# Nanobody variants against Spo0F

The target is stage 0 sporulation protein F (Spo0F), a two-component response regulator from Bacillaceae.

Target sequence: MVILVVDDEIGIRLLLEDILSHEGFTVITAENGKEALKQIEIHSIDLMMLDYKLPIIDGIEVVQHLHKNNCGIPVILMSGLIETASEKTENFPQVKSLLEKPFDIQKVVQLVKDILAKSS

Starting nanobody, numbered sequentially along the chain: QVKLQQSGGGLVQPGGSLRLSCAASESTSSFELIGWYRQAPGNQRELVATITYYGRLYYADSVKGRFTISRDNAKNTVYLQMNNLEPGDTAVYYCNLLSFDRGRRLGEYWGQGTQVTVSS

Folding the sequences together gives this model.
Amino acid sequence: MVILVVDDEIGIRLLLEDILSHEGFTVITAENGKEALKQIEIHSIDLMMLDYKLPIIDGIEVVQHLHKNNCGIPVILMSGLIETASEKTENFPQVKSLLEKPFDIQKVVQLVKDILAKSS
Amino acid sequence: QVKLQQSGGGLVQPGGSLRLSCAASESTSSFELIGWYRQAPGNQRELVATITYYGRLYYADSVKGRFTISRDNAKNTVYLQMNNLEPGDTAVYYCNLLSFDRGRRLGEYWGQGTQVTVSS
Repeated sequence: MVILVVDDEIGIRLLLEDILSHEGFTVITAENGKEALKQIEIHSIDLMMLDYKLPIIDGIEVVQHLHKNNCGIPVILMSGLIETASEKTENFPQVKSLLEKPFDIQKVVQLVKDILAKSS
Repeated sequence: QVKLQQSGGGLVQPGGSLRLSCAASESTSSFELIGWYRQAPGNQRELVATITYYGRLYYADSVKGRFTISRDNAKNTVYLQMNNLEPGDTAVYYCNLLSFDRGRRLGEYWGQGTQVTVSS
């Protein structure tokens, strides 16, 4: 199972990579939405953890791109402003869950496992 | 609030060694990432080495094989052993701590920096 982690903060990318790799997932990272879209074309991604606020191409634009191209990659959207993110993404079936920042390590792992279990 | 107390920098000839220390005022075993950044004049701050929550090690390509990061949890201290130093390693080195402890707000803490100068 391959997880793409998209966040402009290197500390968050390293943390999520550490946590998810410890659970046996293969982790790929991107620091902005443009790089995320490139990684989706290069690799078979099973789940994307996507920051709502990103430079260059933001998280909403990434979700819109998935929708336009009928890409079914499940998305966990990460945000410090969960209600705003919920409203902006309620019409995109790719967004399977919202994760409020700051987040708990065990909550992240359980959420990822739950989403991937449904797709298998 | 976590305080980071740095020591160990200085002036050294090329090929020399230095050891940087960073003592945290609270236990580092509960923190998600701890490591070292550096900033040379005119450059952006770059990640040099880090230890992740599950003990995974990261090194920048420019320092692999020459630098070693380690942690002493009993002393709440992280170390950066720098061997075979080159003039390109000249920079201010910053200890950094990232924590998501128990669902609290993201704690990002920086030491004050220590100068490392490598010159003939």

All structures and binding effects here are computed predictions, not laboratory measurements.

## Leu33Val + Ile34Met + Arg104Gly

In the binder's CDR1, Leu33 rests against target Gly11, Leu14 and Leu15, while Ile34 makes no steady contact. Arg104 in CDR3 grazes target Pro102. Together, the swaps are predicted to boost binding greatly, and this variant becomes the template for further swaps.

Val33 keeps the same partners, Met34 stays out of contact, and Gly104 forms a backbone-to-backbone hydrogen bond with target Ile105. Binder Phe31 now meets target Asp18, Ile19 and His22, although Tyr37 leaves target Ile10 and Tyr54 loses its backbone bond to Asp18. A smaller residue 33 and a flexible glycine may improve the fit, but neither is tested alone.

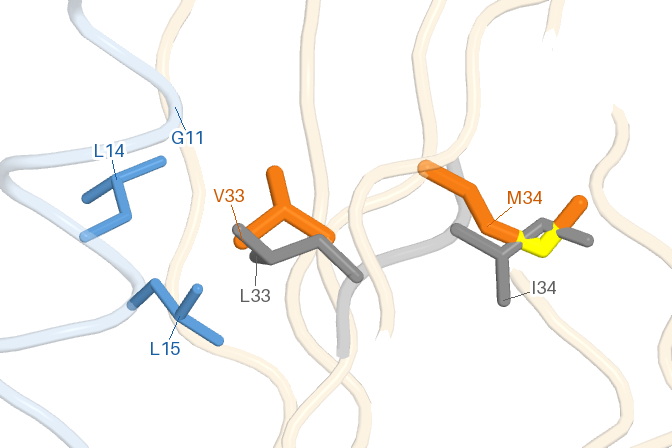
Leu33Val and Ile34Met near target Gly11, Leu14 and Leu15, with old side chains gray, new ones orange and target residues blue. In every panel, a dashed line is a polar contact in that particular model; the description keeps to bonds found in a majority of the models.

## Tyr58Arg

The template's Tyr58, in CDR2, lies against target Ile10. Arginine here is expected to hurt badly, so tyrosine stays. The variant cannot be placed reliably on the target, perhaps because a flexible, charged chain covers isoleucine less well than an aromatic ring does.

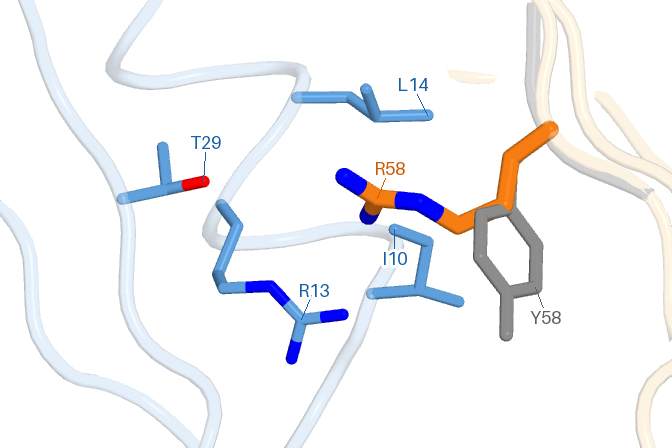
Tyr58Arg laid onto the template's pose, with target Ile10, Arg13, Leu14 and Thr29.

## Arg56Leu

Arg56 in CDR2 touches target Leu14 and Glu17 and forms salt bridges with Glu17 and Asp18. The swap is predicted to diminish binding and is dropped. Leucine still reaches both acids but cannot pair with their charges, which likely explains the loss.

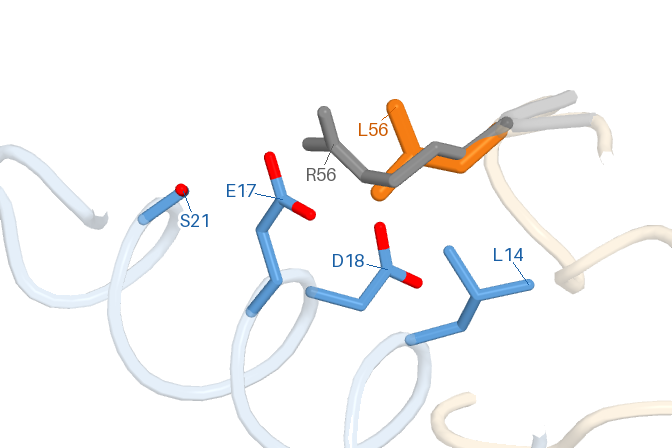
Arg56Leu with target Leu14, Glu17, Asp18 and Ser21.

## Leu106Lys

Leu106 in CDR3 nestles against target Leu15 and Phe103, and its backbone hydrogen-bonds to that of Phe103. Lysine is predicted to diminish binding sharply, and the template stands. No dependable binding geometry emerges, probably because this hydrophobic patch tolerates a charge poorly.

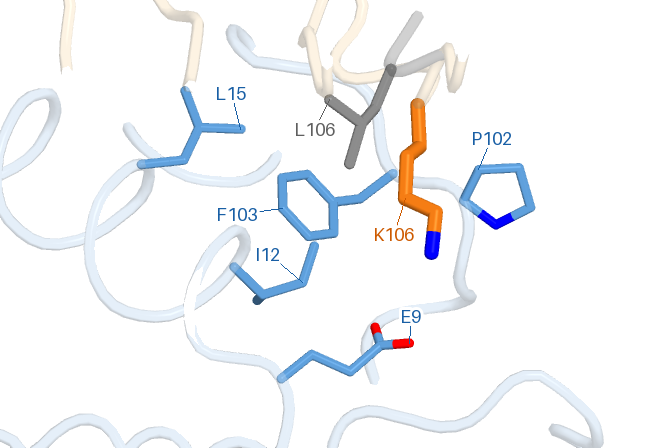
Leu106Lys laid onto the template's pose, with target Glu9, Ile12, Leu15, Pro102 and Phe103.

## Ser30Ile + Arg105Lys

Ser30 in CDR1 has no steady partner, and Arg105 in CDR3 only brushes target Phe103 and Asp104. Predicted binding is essentially unchanged, so the pair is not adopted. Ile30 remains out of contact and Lys105 settles against target Pro102, suggesting that both positions are peripheral.

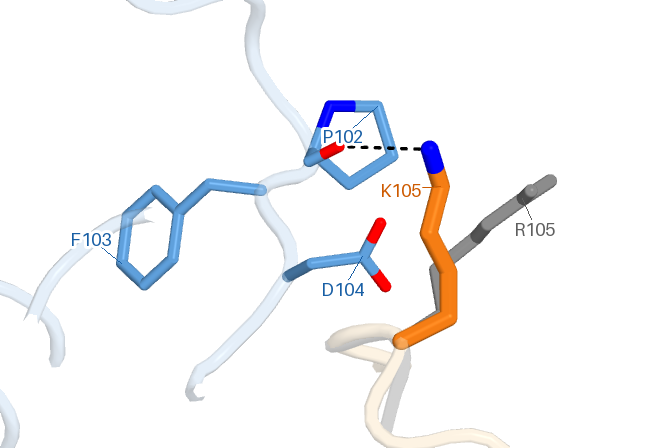
Arg105Lys with target Pro102, Phe103 and Asp104.

## Thr52Ser + Arg105Lys

Thr52 in CDR2 touches target Leu14 and Asp18 and hydrogen-bonds to Asp18; Arg105 again skims target Phe103 and Asp104. This pair is expected to help, and it becomes the template.

Ser52 keeps the hydrogen bond without the packing, and Lys105 again meets Pro102. Binder Arg56 trades its contact with Leu14 for a hydrogen bond to target Ser21. Since Arg105Lys brought no gain in the previous pairing, the smaller residue 52 is the likelier cause, though it is not isolated.

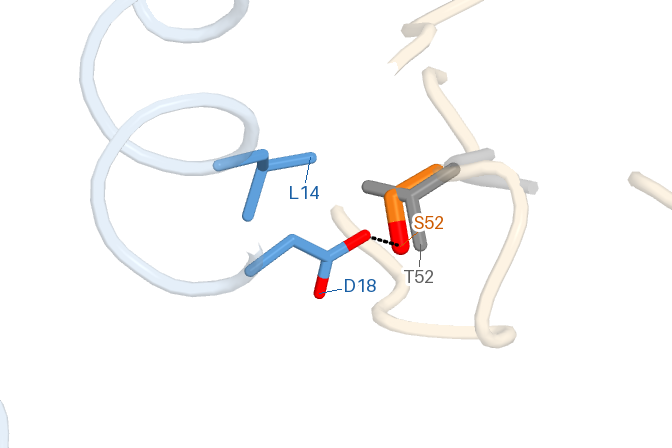
Thr52Ser with target Leu14 and Asp18.

## Phe31Thr + Tyr54Phe

Phe31 in CDR1 spans target Asp18, Ile19, His22 and Ile105, while Tyr54 in CDR2 leans on Asp18. A large drop in binding is predicted, and neither swap is kept.

Thr31 reaches only Ile19 and Ile105. Phe54 stays against Asp18 and adds a backbone hydrogen bond to it. Losing the broad ring at 31 is a plausible cause, but the missing hydroxyl at 54 could also matter.

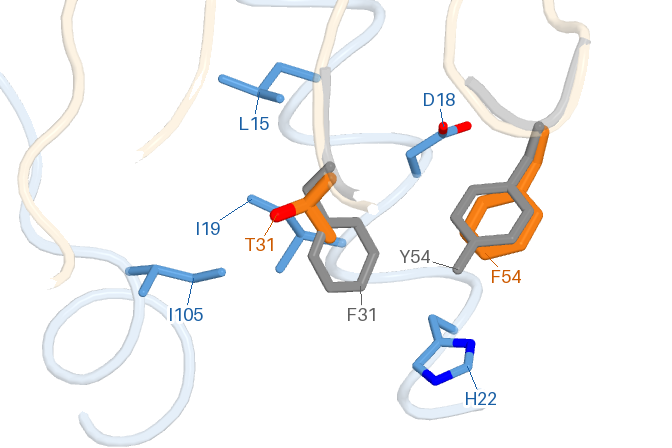
Phe31Thr and Tyr54Phe with target Leu15, Asp18, Ile19, His22 and Ile105.

## Val33Leu + Arg56Ser + Ser99Ala

Val33 sits on target Gly11, Leu14 and Leu15, and Arg56 engages target Glu17, Asp18 and Ser21. Ser99 in CDR3 has no steady contact. The combination is expected to hurt severely and is discarded.

The modelled complex is too uncertain to read. Serine cannot supply the salt bridges, and leucine may crowd position 33, but their effects cannot be separated.

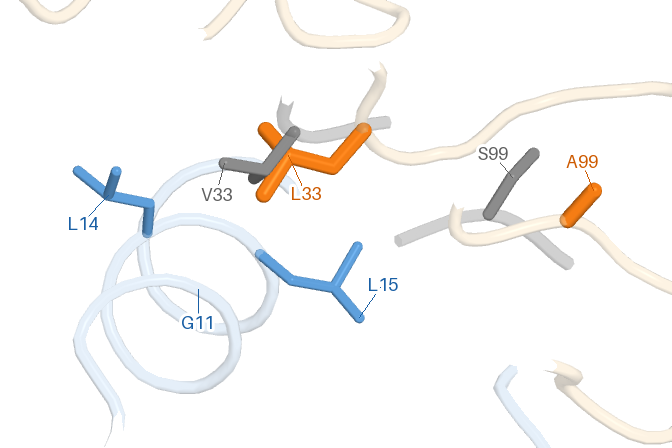
Val33Leu and Ser99Ala with target Gly11, Leu14 and Leu15.

## Val33Ile

This time Val33, seated on target Gly11, Leu14 and Leu15, changes alone. Isoleucine is predicted to diminish binding, so valine remains. The same partners are touched, but binder Arg56 loses its bond to target Ser21. The extra carbon may nudge the binder away from the helix.

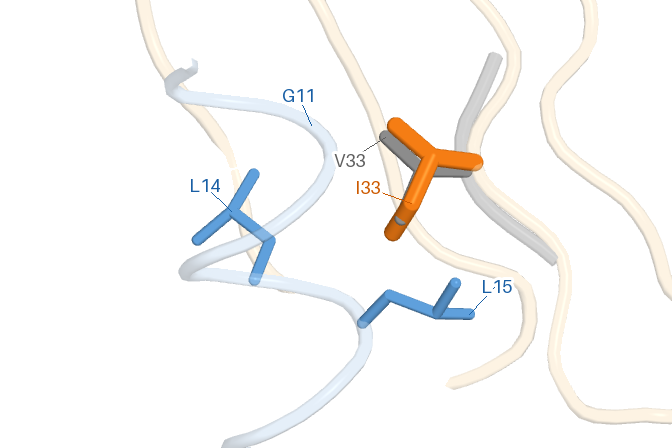
Val33Ile with target Gly11, Leu14 and Leu15.

## Ser52Val

The template's Ser52 hydrogen-bonds to target Asp18. Valine is expected to hurt a great deal and is rejected. No convincing complex is modelled. Valine resembles the earlier threonine in shape but lacks its hydroxyl, which points to the hydrogen bond as the important feature.

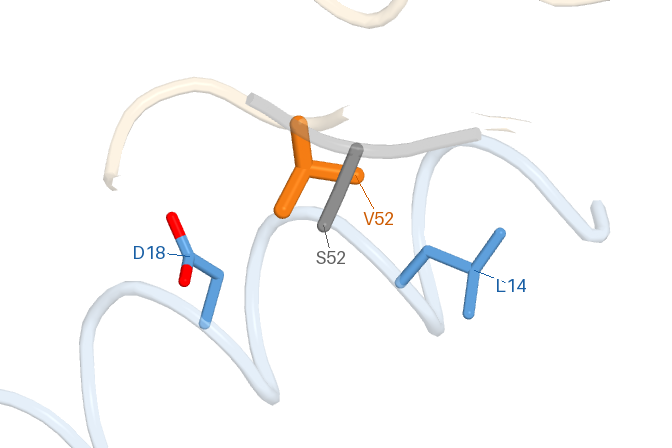
Ser52Val with target Leu14 and Asp18.

## Phe31Arg + Val33Ile + Arg56Lys

Phe31 covers target Asp18, Ile19, His22 and Ile105, Val33 meets Gly11, Leu14 and Leu15, and Arg56 engages Glu17, Asp18 and Ser21. These swaps are predicted to diminish binding steeply, leaving the template as it is.

The binder's placement becomes uncertain. Val33Ile is already unfavorable alone, and a charge near target Ile19 or lysine's more limited hydrogen bonding may add to the cost.

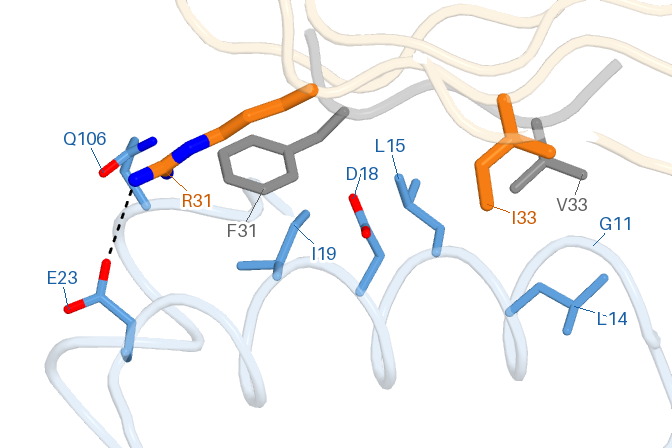
Phe31Arg and Val33Ile with target Gly11, Leu14, Leu15, Asp18, Ile19, Glu23 and Gln106.

## Tyr53Ser

Tyr53 in CDR2 makes only glancing contact with target Asp18. Serine is predicted to boost binding and joins the template. Its own contact is just as light, but neighboring Tyr54 regains its backbone hydrogen bond to Asp18. Removing the bulky ring may let the loop settle against the helix.

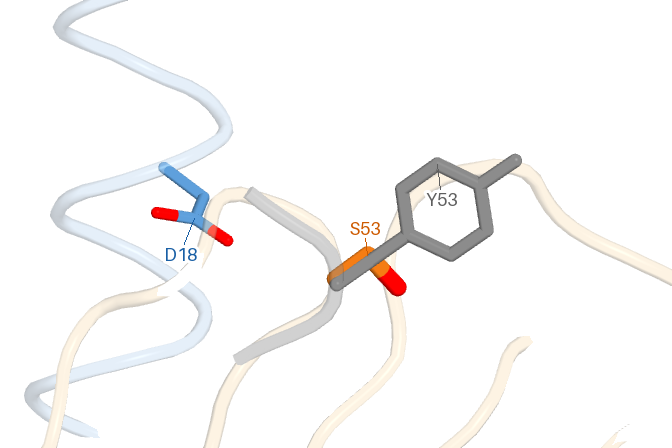
Tyr53Ser with target Asp18.

## Ser52Asp + Gly104Asn + Leu106Ile

Ser52 bonds to target Asp18, and Gly104 to the backbone of target Ile105. Leu106 touches target Leu15 and Phe103 and pairs with the latter's backbone. The set is expected to hurt heavily and is not carried forward.

No reliable arrangement is found. Asp52 would face another acid, while asparagine and the β-branched isoleucine could disturb CDR3's backbone pairing; any of these might be responsible.

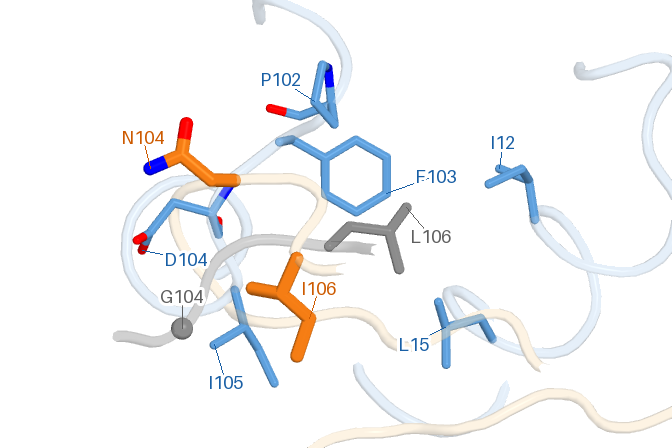
Gly104Asn and Leu106Ile laid onto the template's pose, with target Ile12, Leu15, Pro102, Phe103, Asp104 and Ile105.

## Leu106Glu

Leu106 lies against target Leu15 and Phe103, with a backbone bond to Phe103. With glutamate, binding is predicted to diminish greatly, so leucine is retained.

Glu106 keeps that bond, adds another to the Phe103 backbone and touches Pro102. However, it leaves Leu15, which binder Leu98 now contacts. As with lysine, the likely problem is charge on a hydrophobic patch, which the added bond does not offset.

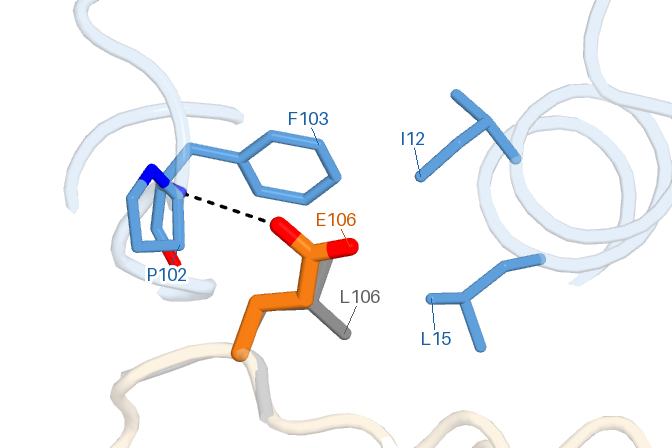
Leu106Glu with target Ile12, Leu15, Pro102 and Phe103.

## Ser53Pro + Tyr54Arg + Gly103Lys

Ser53 grazes target Asp18, Tyr54 rests on it and bonds to it through the backbone, and Gly103 in CDR3 brushes target Asp104. This variant is expected to hurt substantially and is set aside.

Pro53 and Lys103 remain marginal contacts. Arg54 touches Asp18 without the backbone bond, and Arg56 shifts from target Ser21 back to Leu14. Proline may distort CDR2, though the other swaps could contribute.

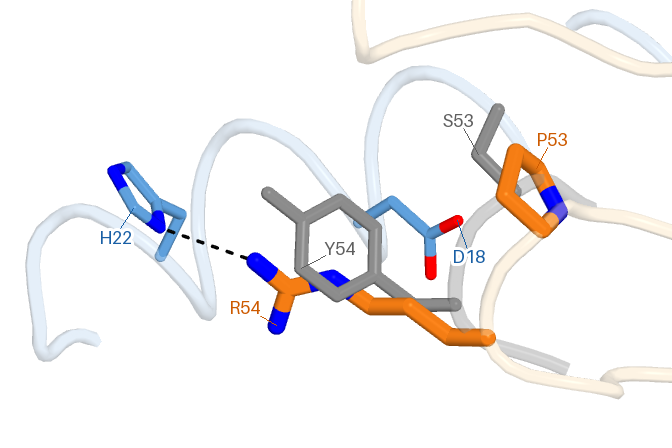
Tyr54Arg and Ser53Pro with target Asp18 and His22.

## Val33Ile + Gly104Tyr

Val33 contacts target Gly11, Leu14 and Leu15, and Gly104 pairs with the backbone of target Ile105. The swaps are predicted to diminish binding markedly, and the template holds.

The model settles on no trustworthy position for the binder. The loss exceeds that from Val33Ile alone on an earlier template, suggesting that tyrosine fits poorly at 104.

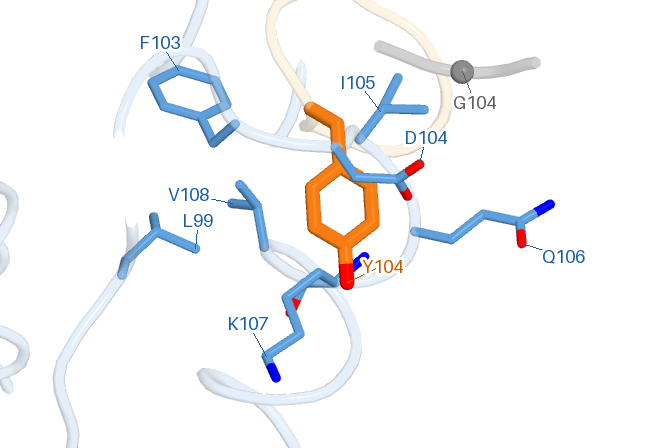
Gly104Tyr laid onto the template's pose, with target Leu99, Phe103, Asp104, Ile105, Gln106, Lys107 and Val108.

## Ser53Ala

Ser53 lightly touches target Asp18. Alanine is expected to make little difference, so serine stays. The contact remains faint, implying that small size matters more here than the hydroxyl.

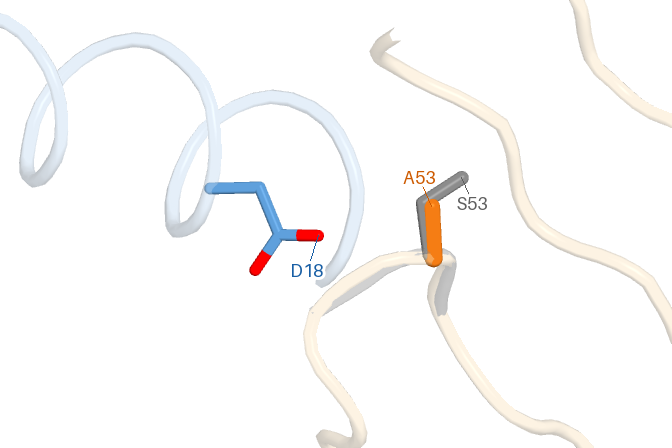
Ser53Ala with target Asp18.

## The resulting design

The best design carries Leu33Val + Ile34Met + Thr52Ser + Tyr53Ser + Arg104Gly + Arg105Lys. Its modelled interface is confident, and it is predicted to bind far better than the starting nanobody.

Final sequence: QVKLQQSGGGLVQPGGSLRLSCAASESTSSFEVMGWYRQAPGNQRELVATISSYGRLYYADSVKGRFTISRDNAKNTVYLQMNNLEPGDTAVYYCNLLSFDRGGKLGEYWGQGTQVTVSS

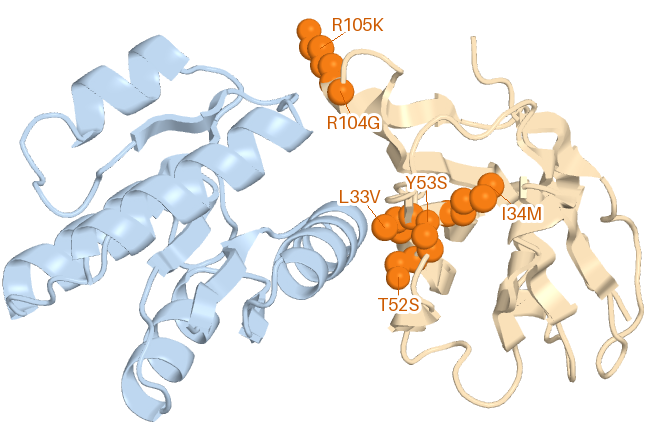
The final complex, with the target pale blue, the binder pale orange and side chains that differ from the start as orange spheres.

## What the predictions favor

On the target's hydrophobic surface, the predictions favor a compact binder Val33 over Gly11, Leu14 and Leu15, an aromatic Tyr58 on Ile10, and Leu106 against Leu15 and Phe103. Binder Phe31 and Phe100 both cover target Ile19 and Ile105, although Phe31 changes only in combinations and Phe100 is never varied.

At target Glu17 and Asp18, they favor Arg56 for salt bridges, a small hydroxyl-bearing residue at 52, and serine or alanine at 53, which may help the Tyr54 backbone reach Asp18. In CDR3, Gly104 and Leu106 pair with the backbone of target Ile105 and Phe103, and glycine appears to suit 104.

They argue against either charge at 106, arginine at 58, extra bulk at 33, and losing the hydroxyl at 52 or the positive charge at 56.